The target is a winged helix DNA-binding domain-containing protein from Alphaproteobacteria.

Target sequence: MTEIDLANRRFSFRRRPVPVPGDLRIAWRVALIMAMLGSSRANRASLAKLHIINDAIRSGQQDKLKTILSGTHAAVPWNLRVEPAFARAVDFVVGEKLAIWTKATGRAALQLTKTGVDAAAAVMGVEDALVEERAAVAELAKLITETGVGALLGEKVRA

Starting minibinder sequence: QEEEVKKIFEKYVEKAKKKKGNPKGRAFSWILDFSLEAADDDDDDDDEYALLYLRYYFRYFFGR

Backbone model:
């Protein structure tokens, strides 16, 4: 066995680096959903809003989304891709009664329960995990209105 | 497996309570770290264990 082969075997046995932010596990997505809902007006957000924020964070396009929301650029519909693992995290949050299904501006939405509000506050206060991601989703959750969701998706729902 | 997960979680929480600071935060961070480490294994159950830990976490600290 050569020194190169030994180094490759040692390197191959090392834990690989954490994937880029868009490749989070289901448990991490639960944390992000709680932060989004905890930072949304009335602790309520349409499912579409949650998916948009998740997609922006997963793809590293937070700044692009903020630019669109500011109206600095011509409105370009957000090319949303629904992630199955995120949908499963939504199911977990509802199944554990941290949120319930409701409506927001005619869309299916999640509303934090009283237990969910307390849980979201604890999640957002964690100092050593997902700090940057939680801050980013919290900021986006405050910037996106339910009326604005339609504009982001290219819908013509203007009053 | 559920009883095993419960025992491991409770043991960790007892350790976390002995340390200065916020046990709710430390326990949540531990679950996230477990989920990250489990991602390096090809064990199909790893996400299920992480979700079981989260279930106990939310029920333990925020009980319905």
């Amino acid at each position: 066995m050569t020194e190169i082969d030994l180094a490759n075997r040692r390197f191959s046995f090392r834990r690989r680096p954490v994937p880029v932010p868009g490749d989070l596990r289901i448990a991490w997505r639960v944390a992000l959903i709680m932060a989004m809902l905890g930072s949304s007006r009335a602790n309520r957000a349409s499912l579409a809003k949650l998916h948009i924020i998740n997609d922006a964070i997963r793809s590293g396009q937070q700044d692009k989304l903020k630019t669109i929301l500011s109206g600095t650029h011509a409105a370009v519909p957000w090319n949303l891709r629904v992630e199955p693992a995120f949908a499963r995290a939504v199911d977990f949050v509802v199944g554990e009664k941290l949120a319930i299904w409701t409506k927001a501006t005619g869309r299916a939405a999640l509303q934090l329960t009283k237990t969910g509000v307390d849980a979201a506050a604890a999640v957002m206060g964690v100092e050593d995990a997902l700090v940057e991601e939680r801050a980013a989703v919290a900021e986006l959750a405050k910037l996106i209105t339910e009326t604005g969701v339609g504009a982001l998706l290219g819908e013509k729902v203007r009053a | 497996q559920e009883e095993e997960v419960k025992k491991i979680f409770e043991k960790y929480v007892e350790k976390a309570k002995k340390k200065k600071g916020n046990p709710k935060g430390r326990a949540f961070s531990w679950i996230l770290d477990f989920s990250l480490e489990a991602a390096d294994d090809d064990d199909d159950d790893d996400d299920e264990y992480a979700l079981l830990y989260l279930r106990y976490y939310f029920r333990y600290f925020f009980g319905r």

All structures and binding changes here were computed by a predictive model, not measured.

## Design 1

Per the model, the binder swaps D40→N + L51→Y probably left affinity unchanged, so the starting sequence remained the working design. On binder helix 2, D40 had formed a salt bridge with target R15, whereas the neutral asparagine only grazed target R16. On helix 3, tyrosine lay against target I26 and F92 as leucine had. The binder shifted, and its E48 and R55 lost salt bridges to target R88 and E96, so these charge pairs seemed dispensable in this setting.

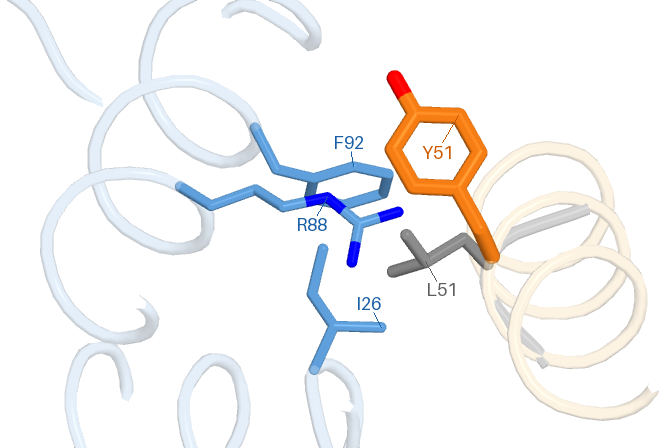
L51→Y near target I26, R88 and F92, with the old binder laid onto the new pose, the old side chain gray, the new one orange and target residues blue. In every panel, a dashed line is a polar contact in that particular model; the discussion ignores those that don't recur across predictions.

## Design 2

F28→H + D40→A was predicted to make the binder bind worse and was dropped. Binder F28, on helix 2, had rested on a nonpolar patch of target A31, V123 and V126. The model could not place the variant reliably. Since design 1 had tolerated losing the charge at position 40, the likelier cause was a polar histidine facing that patch.

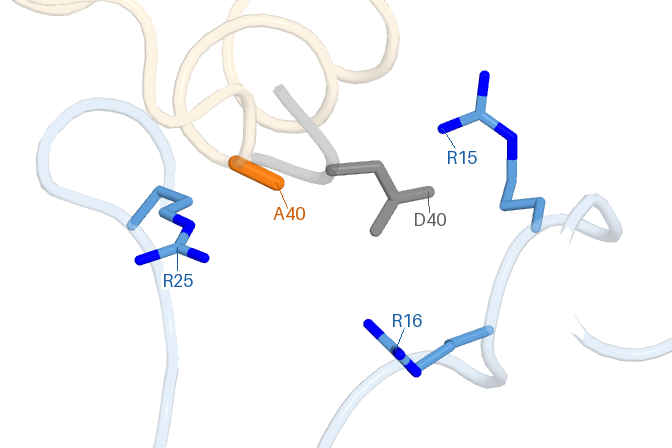
D40→A near target R15, R16 and R25, with the variant laid onto the earlier pose.

## Design 3

The bottom line on F28→L + D33→K was improved predicted binding, and this became the working design. Leucine kept hold of target V123 and V126 while letting go of A31. Binder D33 had made no lasting contact, but lysine formed a salt bridge with target D128. Replacing an acid with a base near that aspartate plausibly helped, though the pose also moved and binder D40 gained a salt bridge to target R14.

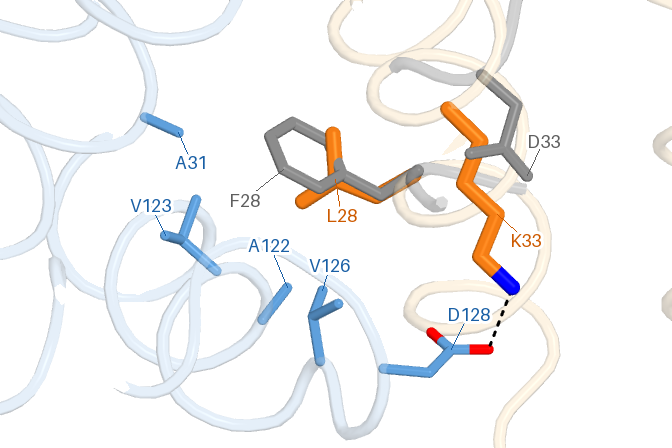
F28→L + D33→K beside target A31, V123, V126 and D128.

## Design 4

Given K24→F + S35→M + F62→V, the variant was expected to fall far short of the working design and was discarded. Binder K24 had been clear of the target, S35 had lain against target R25, and F62, at the end of helix 3, had covered target T115, D118 and A119. No dependable pose emerged. Valine may have been too short to replace the ring, or methionine too long for the serine's space.

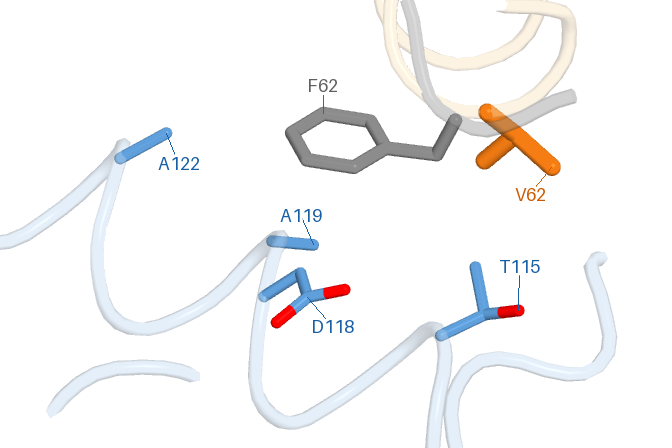
F62→V near target T115, D118 and A119, with the variant laid onto the earlier pose.

## Design 5

The predicted binding outlook for L32→Y + A39→S was negative, and neither swap was kept. Binder L32 had sat among target W28, A31, A129 and L130. Tyrosine hydrogen-bonded to the backbone of target A27 and A31, but lost A129 and the backbone hydrogen bond to W28. Serine only brushed target R25, where alanine had packed. The new hydrogen bonds apparently did not make up for a shifted pose that also separated binder D40 from target R14.

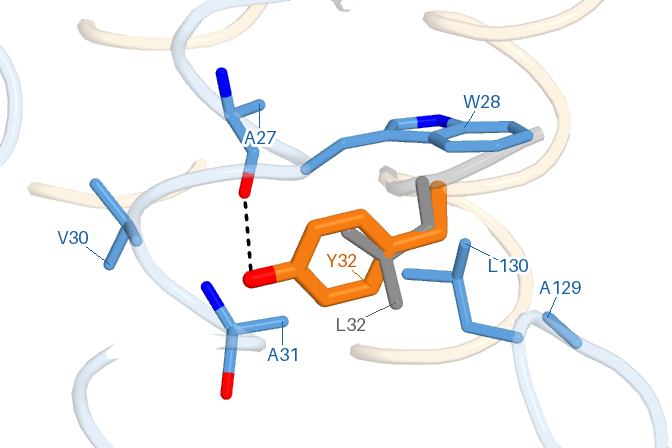
L32→Y among target A27, W28, A31, A129 and L130.

## Design 6

Carrying L28→Q + A50→Y + R64→K, the binder was predicted to attach far less firmly, so the working design stood. The variant's placement was uncertain. Glutamine put a polar group where binder L28 had met target V123 and V126, echoing design 2. Tyrosine added bulk where binder A50 had just reached target A27, and the terminal R64 had been hydrogen-bonded to the backbone of target E96. Any of these swaps could have contributed.

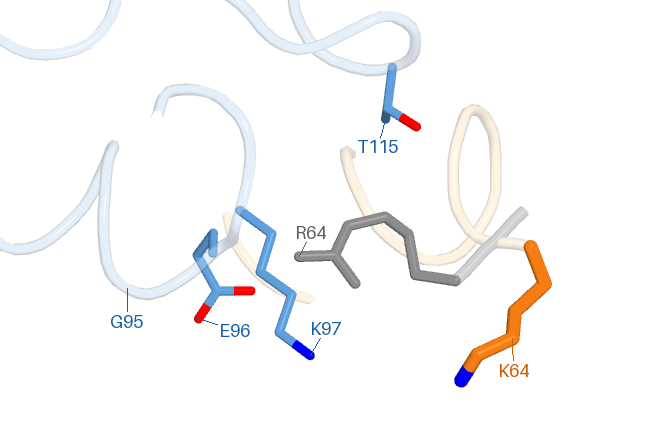
R64→K near target E96 and K97.

## Design 7

According to the model, L36→Q + D46→L + G63→Q probably boosted affinity, and all three were carried forward. Glutamine 36 stayed against target W28, as leucine had, and added a hydrogen bond to target R25, suggesting that this spot suited a side chain able to both pack and bond. Binder position 46 remained out of contact, and Q63 lightly touched target E96 and T115. In the adjusted pose, binder L51 reached target A27 while D40 lost target R14.

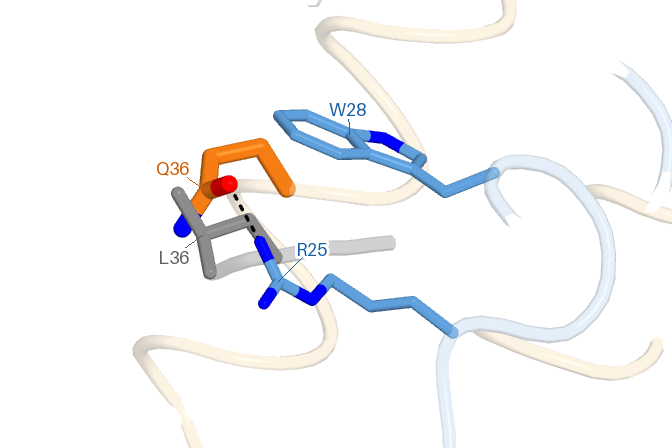
L36→Q beside target R25 and W28.

## Design 8

S29→L + A39→M + F58→Y made the binder bind far worse in the prediction and was set aside. Binder S29 had hydrogen-bonded to target D128, which a leucine side chain cannot do, and as the pose moved, binder K33 lost its salt bridge to the same aspartate. Methionine added contact with target P21. Tyrosine 58 kept target F92, L98 and A119 but lost V30. Releasing D128 and pushing a hydroxyl into a nonpolar pocket were both plausible costs.

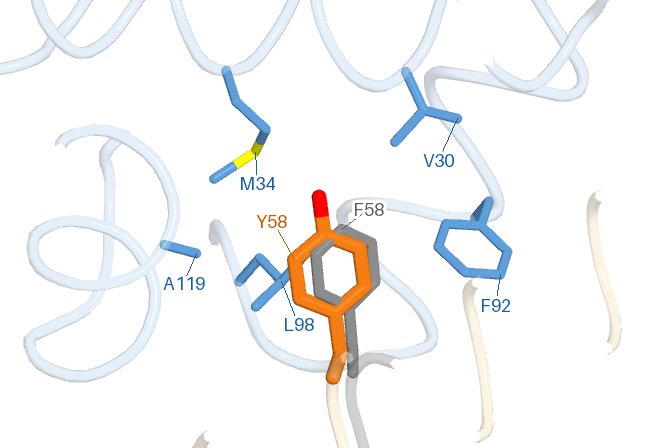
F58→Y among target V30, F92, L98 and A119.

## Design 9

E37→Q + D45→E came out with improved computed binding and gave the next working design. Binder E37 had touched target L6, while glutamine made no persistent contact. Position 45 was away from the target before and after, and binder L51 lost target A27. The contacts did not explain the gain.

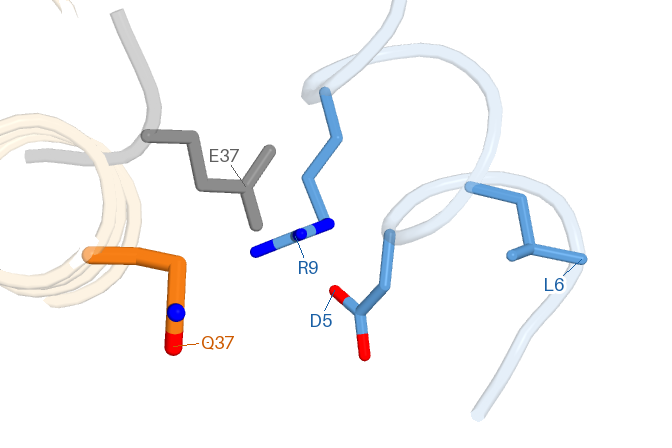
E37→Q near target D5, L6 and R9.

## Design 10

With L28→F + A50→P, the variant was expected to trail the working design by a wide margin, and it was not kept. Phenylalanine regained target A31 alongside V123 and V126, much as in the starting binder. Proline only skimmed target A27, but it removed a backbone hydrogen-bond donor within helix 3. Distortion of that helix would fit the losses along it: binder D44, E48 and R55 came away from target L24, R88 and F92, respectively.

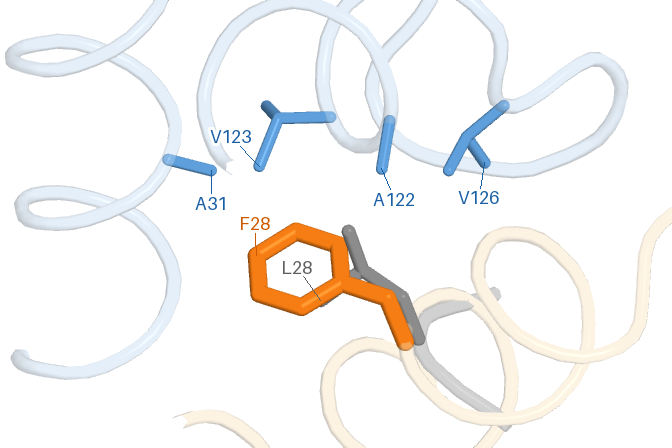
L28→F beside target A31, V123 and V126.

## Design 11

For K11→E + W30→F + L52→N, the modelled binding outlook was strongly negative, leaving the working design unchanged. None of these binder positions held a steady target contact in either form. Even so, the pose moved: binder L32 left target W28, Q36 lost its hydrogen bond to target R25, and F58 left target V30. The effect was presumably indirect, perhaps through poorer packing between the binder's own helices.

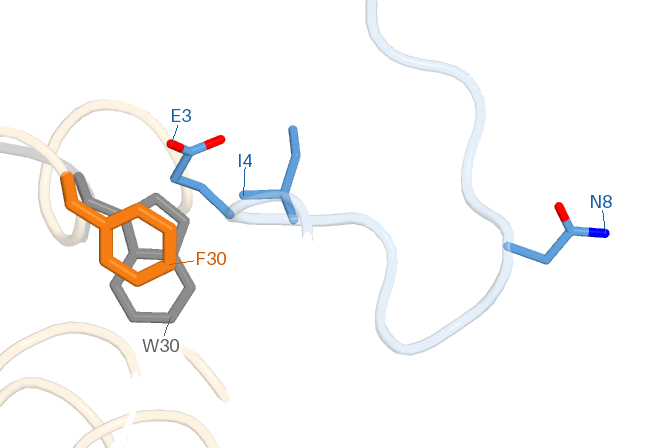
W30→F with target E3, I4 and N8.

## Design 12

With K11→E + S35→V + E48→Q, the binder was predicted to attach more firmly, and it became the working design. Binder S35 had only grazed the target, whereas valine packed against target A27, W28 and L130, a largely nonpolar surface suited to its methyl groups. Glutamine 48 gave up the salt bridge to target R88. Binder L32 moved from target W28 to V126, and L28 gained target A122.

Valine offered the clearest explanation, though it was not tested alone. Binder E11 again made no contact, and its presence here pointed to W30→F or L52→N as the problem in design 11.

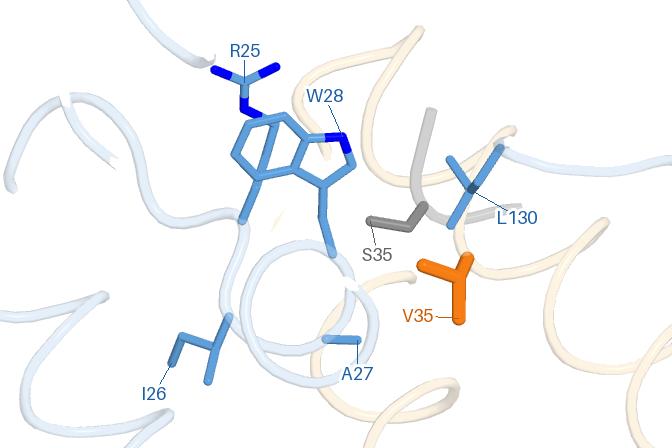
S35→V beside target A27, W28 and L130.

## Design 13

Per the model, F34→V + Y49→I probably raised affinity, and both swaps were retained. These binder positions, on helices 2 and 3, had no stable target contact before or after. The only interface change was a lost hydrogen bond from binder Q36 to the backbone of target L130, so contacts could not account for the result.

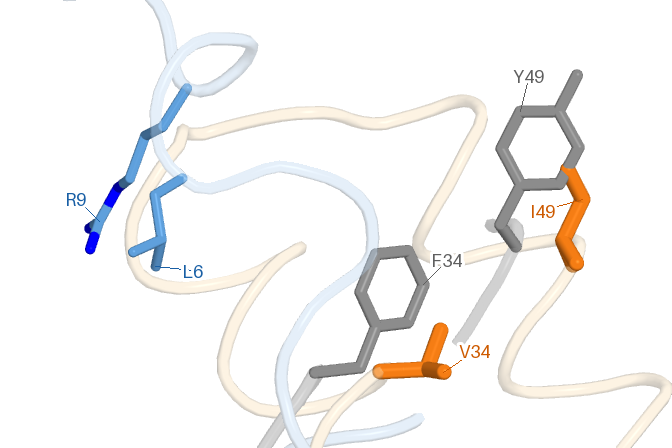
F34→V + Y49→I with target L6 and R9.

## Design 14

D47→F + Q63→W was predicted to weaken binding and was dropped. Binder D47 had hydrogen-bonded to the backbone of target I26 and A27 at the start of a helix, where exposed amides typically welcome a carboxylate. Phenylalanine kept only the packing against target R25. Tryptophan lay on target K97 in place of the hydrogen bond from binder Q63 to the target E96 backbone. Both swaps thus traded backbone bonds for bulk, and binder R55 also lost its salt bridge to target E96.

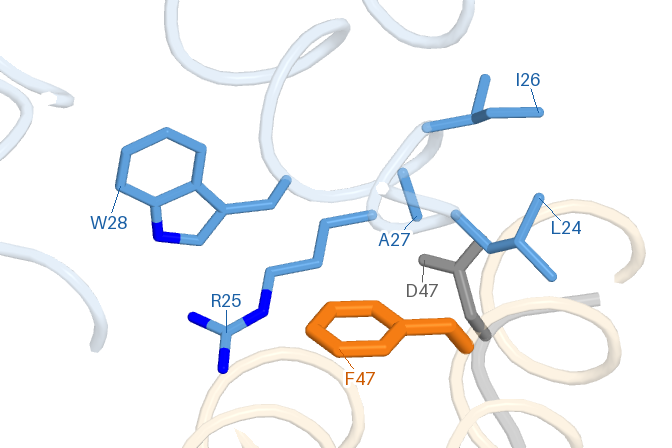
D47→F beside target R25, I26 and A27.

## Design 15

The verdict on K33→R + D47→P was much poorer predicted binding, and the working design was kept. Arginine preserved the salt bridge to target D128, though not lysine's packing there. Proline touched target L24 but lost the bonds to the target I26 and A27 backbone, and may also have strained helix 3. Binder V35 and L54 slipped off target L130 and F92. Proline, the more drastic change, was the likelier cause.

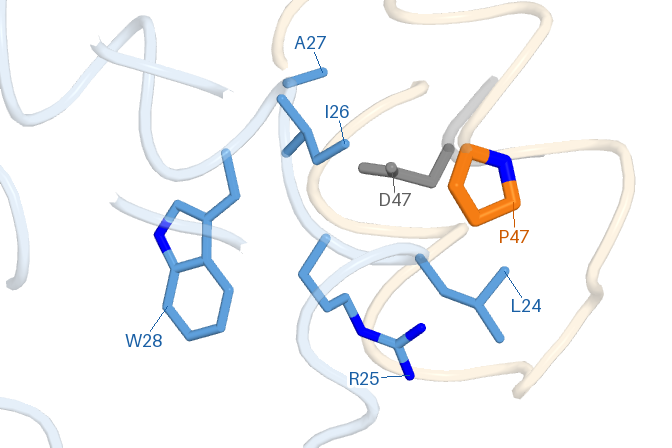
D47→P near target L24, I26 and A27.

## Design 16

Given D41→E + R55→M, the variant was expected to roughly equal the working design and did not replace it. Binder position 41 stayed out of contact. Methionine lay on target F92 and E96 as R55 had, without the salt bridge, while binder Q36 regained its bond to the target L130 backbone. This suggested that the long nonpolar stretch of the side chain at 55 mattered more than its charge.

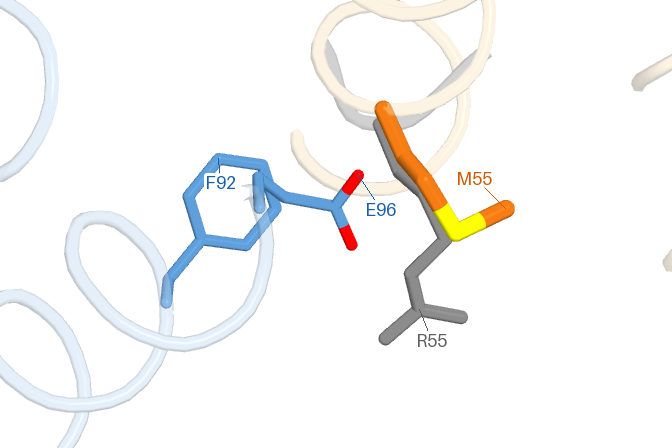
R55→M beside target F92 and E96.

## Design 17

The computed outlook for A38→R + D47→E + R55→N was sharply negative, and none of the swaps was adopted. Glutamate kept the bonds to the target I26 and A27 backbone and added a salt bridge to target R25, which binder R38 barely reached. Asparagine 55 still touched target F92 but met E96 through a hydrogen bond. The binder shifted, and its V35, A39 and D44 lost target L130, W28 and L24, respectively. The longer acid may have displaced the binder, or the short asparagine may have packed too little.

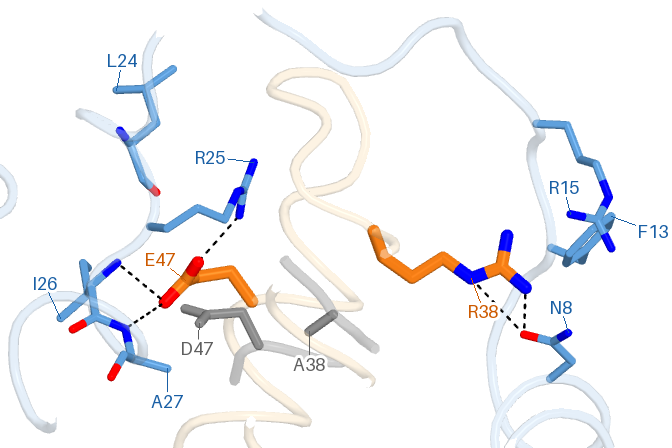
D47→E + A38→R near target R25, I26 and A27.

## Design 18

Carrying L32→N + Q63→W, the binder was modelled as attaching far less firmly, and the variant was discarded. Asparagine abandoned leucine's contact with target V126, instead hydrogen-bonding to target W28 and touching A129. Binder V35 and Q36 both lost target L130. Tryptophan again exchanged the bond to the target E96 backbone for contact with K97. As in design 5, new hydrogen bonds at position 32 came with a worse prediction, though tryptophan may have shared the blame.

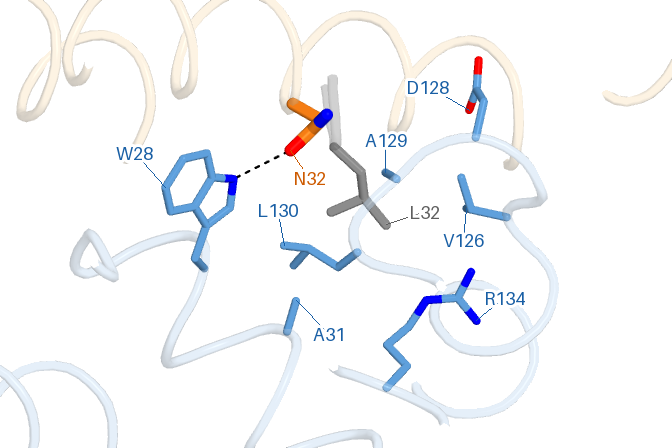
L32→N among target W28, V126 and A129.

## What the target wants

Design 13 was the best overall, with a confidently modelled interface and far better predicted binding than the start. It combined the swaps from designs 3, 7, 9, 12 and 13.

Final sequence: QEEEVKKIFEEYVEKAKKKKGNPKGRALSWILKVVQQAADDDDDELDQIALLYLRYYFRYFFQR

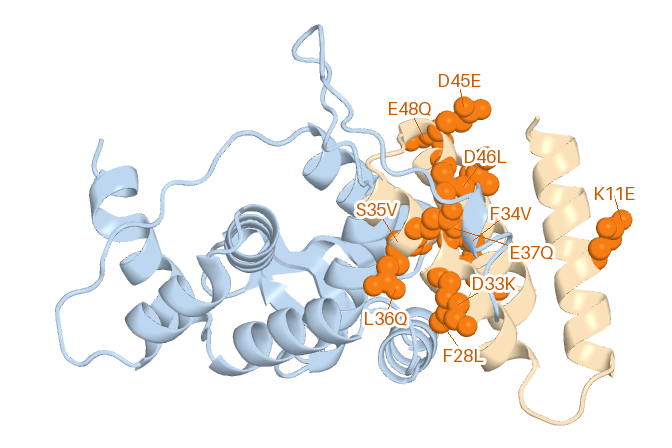
The final complex, with the target pale blue, the binder pale orange and side chains that differ from the start as orange spheres.

The predictions favored nonpolar packing from two binder helices, although swaps always came in groups, leaving individual effects inferred. On helix 2, binder L28 and L32 covered the target patch around V126, V35 met target A27, W28 and L130, and a small A39 sat against target R25 and W28. On helix 3, binder L51 and L54 bridged target A27 and F92, F58 lay among target F92, L98 and A119, and F62 covered target T115, D118 and A119. Binder position 55 appeared to suit a long side chain, charged or not.

The favored polar contacts were binder S29 and K33 with target D128, a short acid at binder 47 against the target I26 and A27 backbone, and binder Q63 with the target E96 backbone. Salt bridges from binder 40, 48 and 55 looked expendable.

The predictions argued against polar residues at binder 28 and 32, proline in helix 3, tryptophan at 63, and replacing D47, F58 or F62. They also favored caution with binder W30 and L52, which may support the fold without touching the target.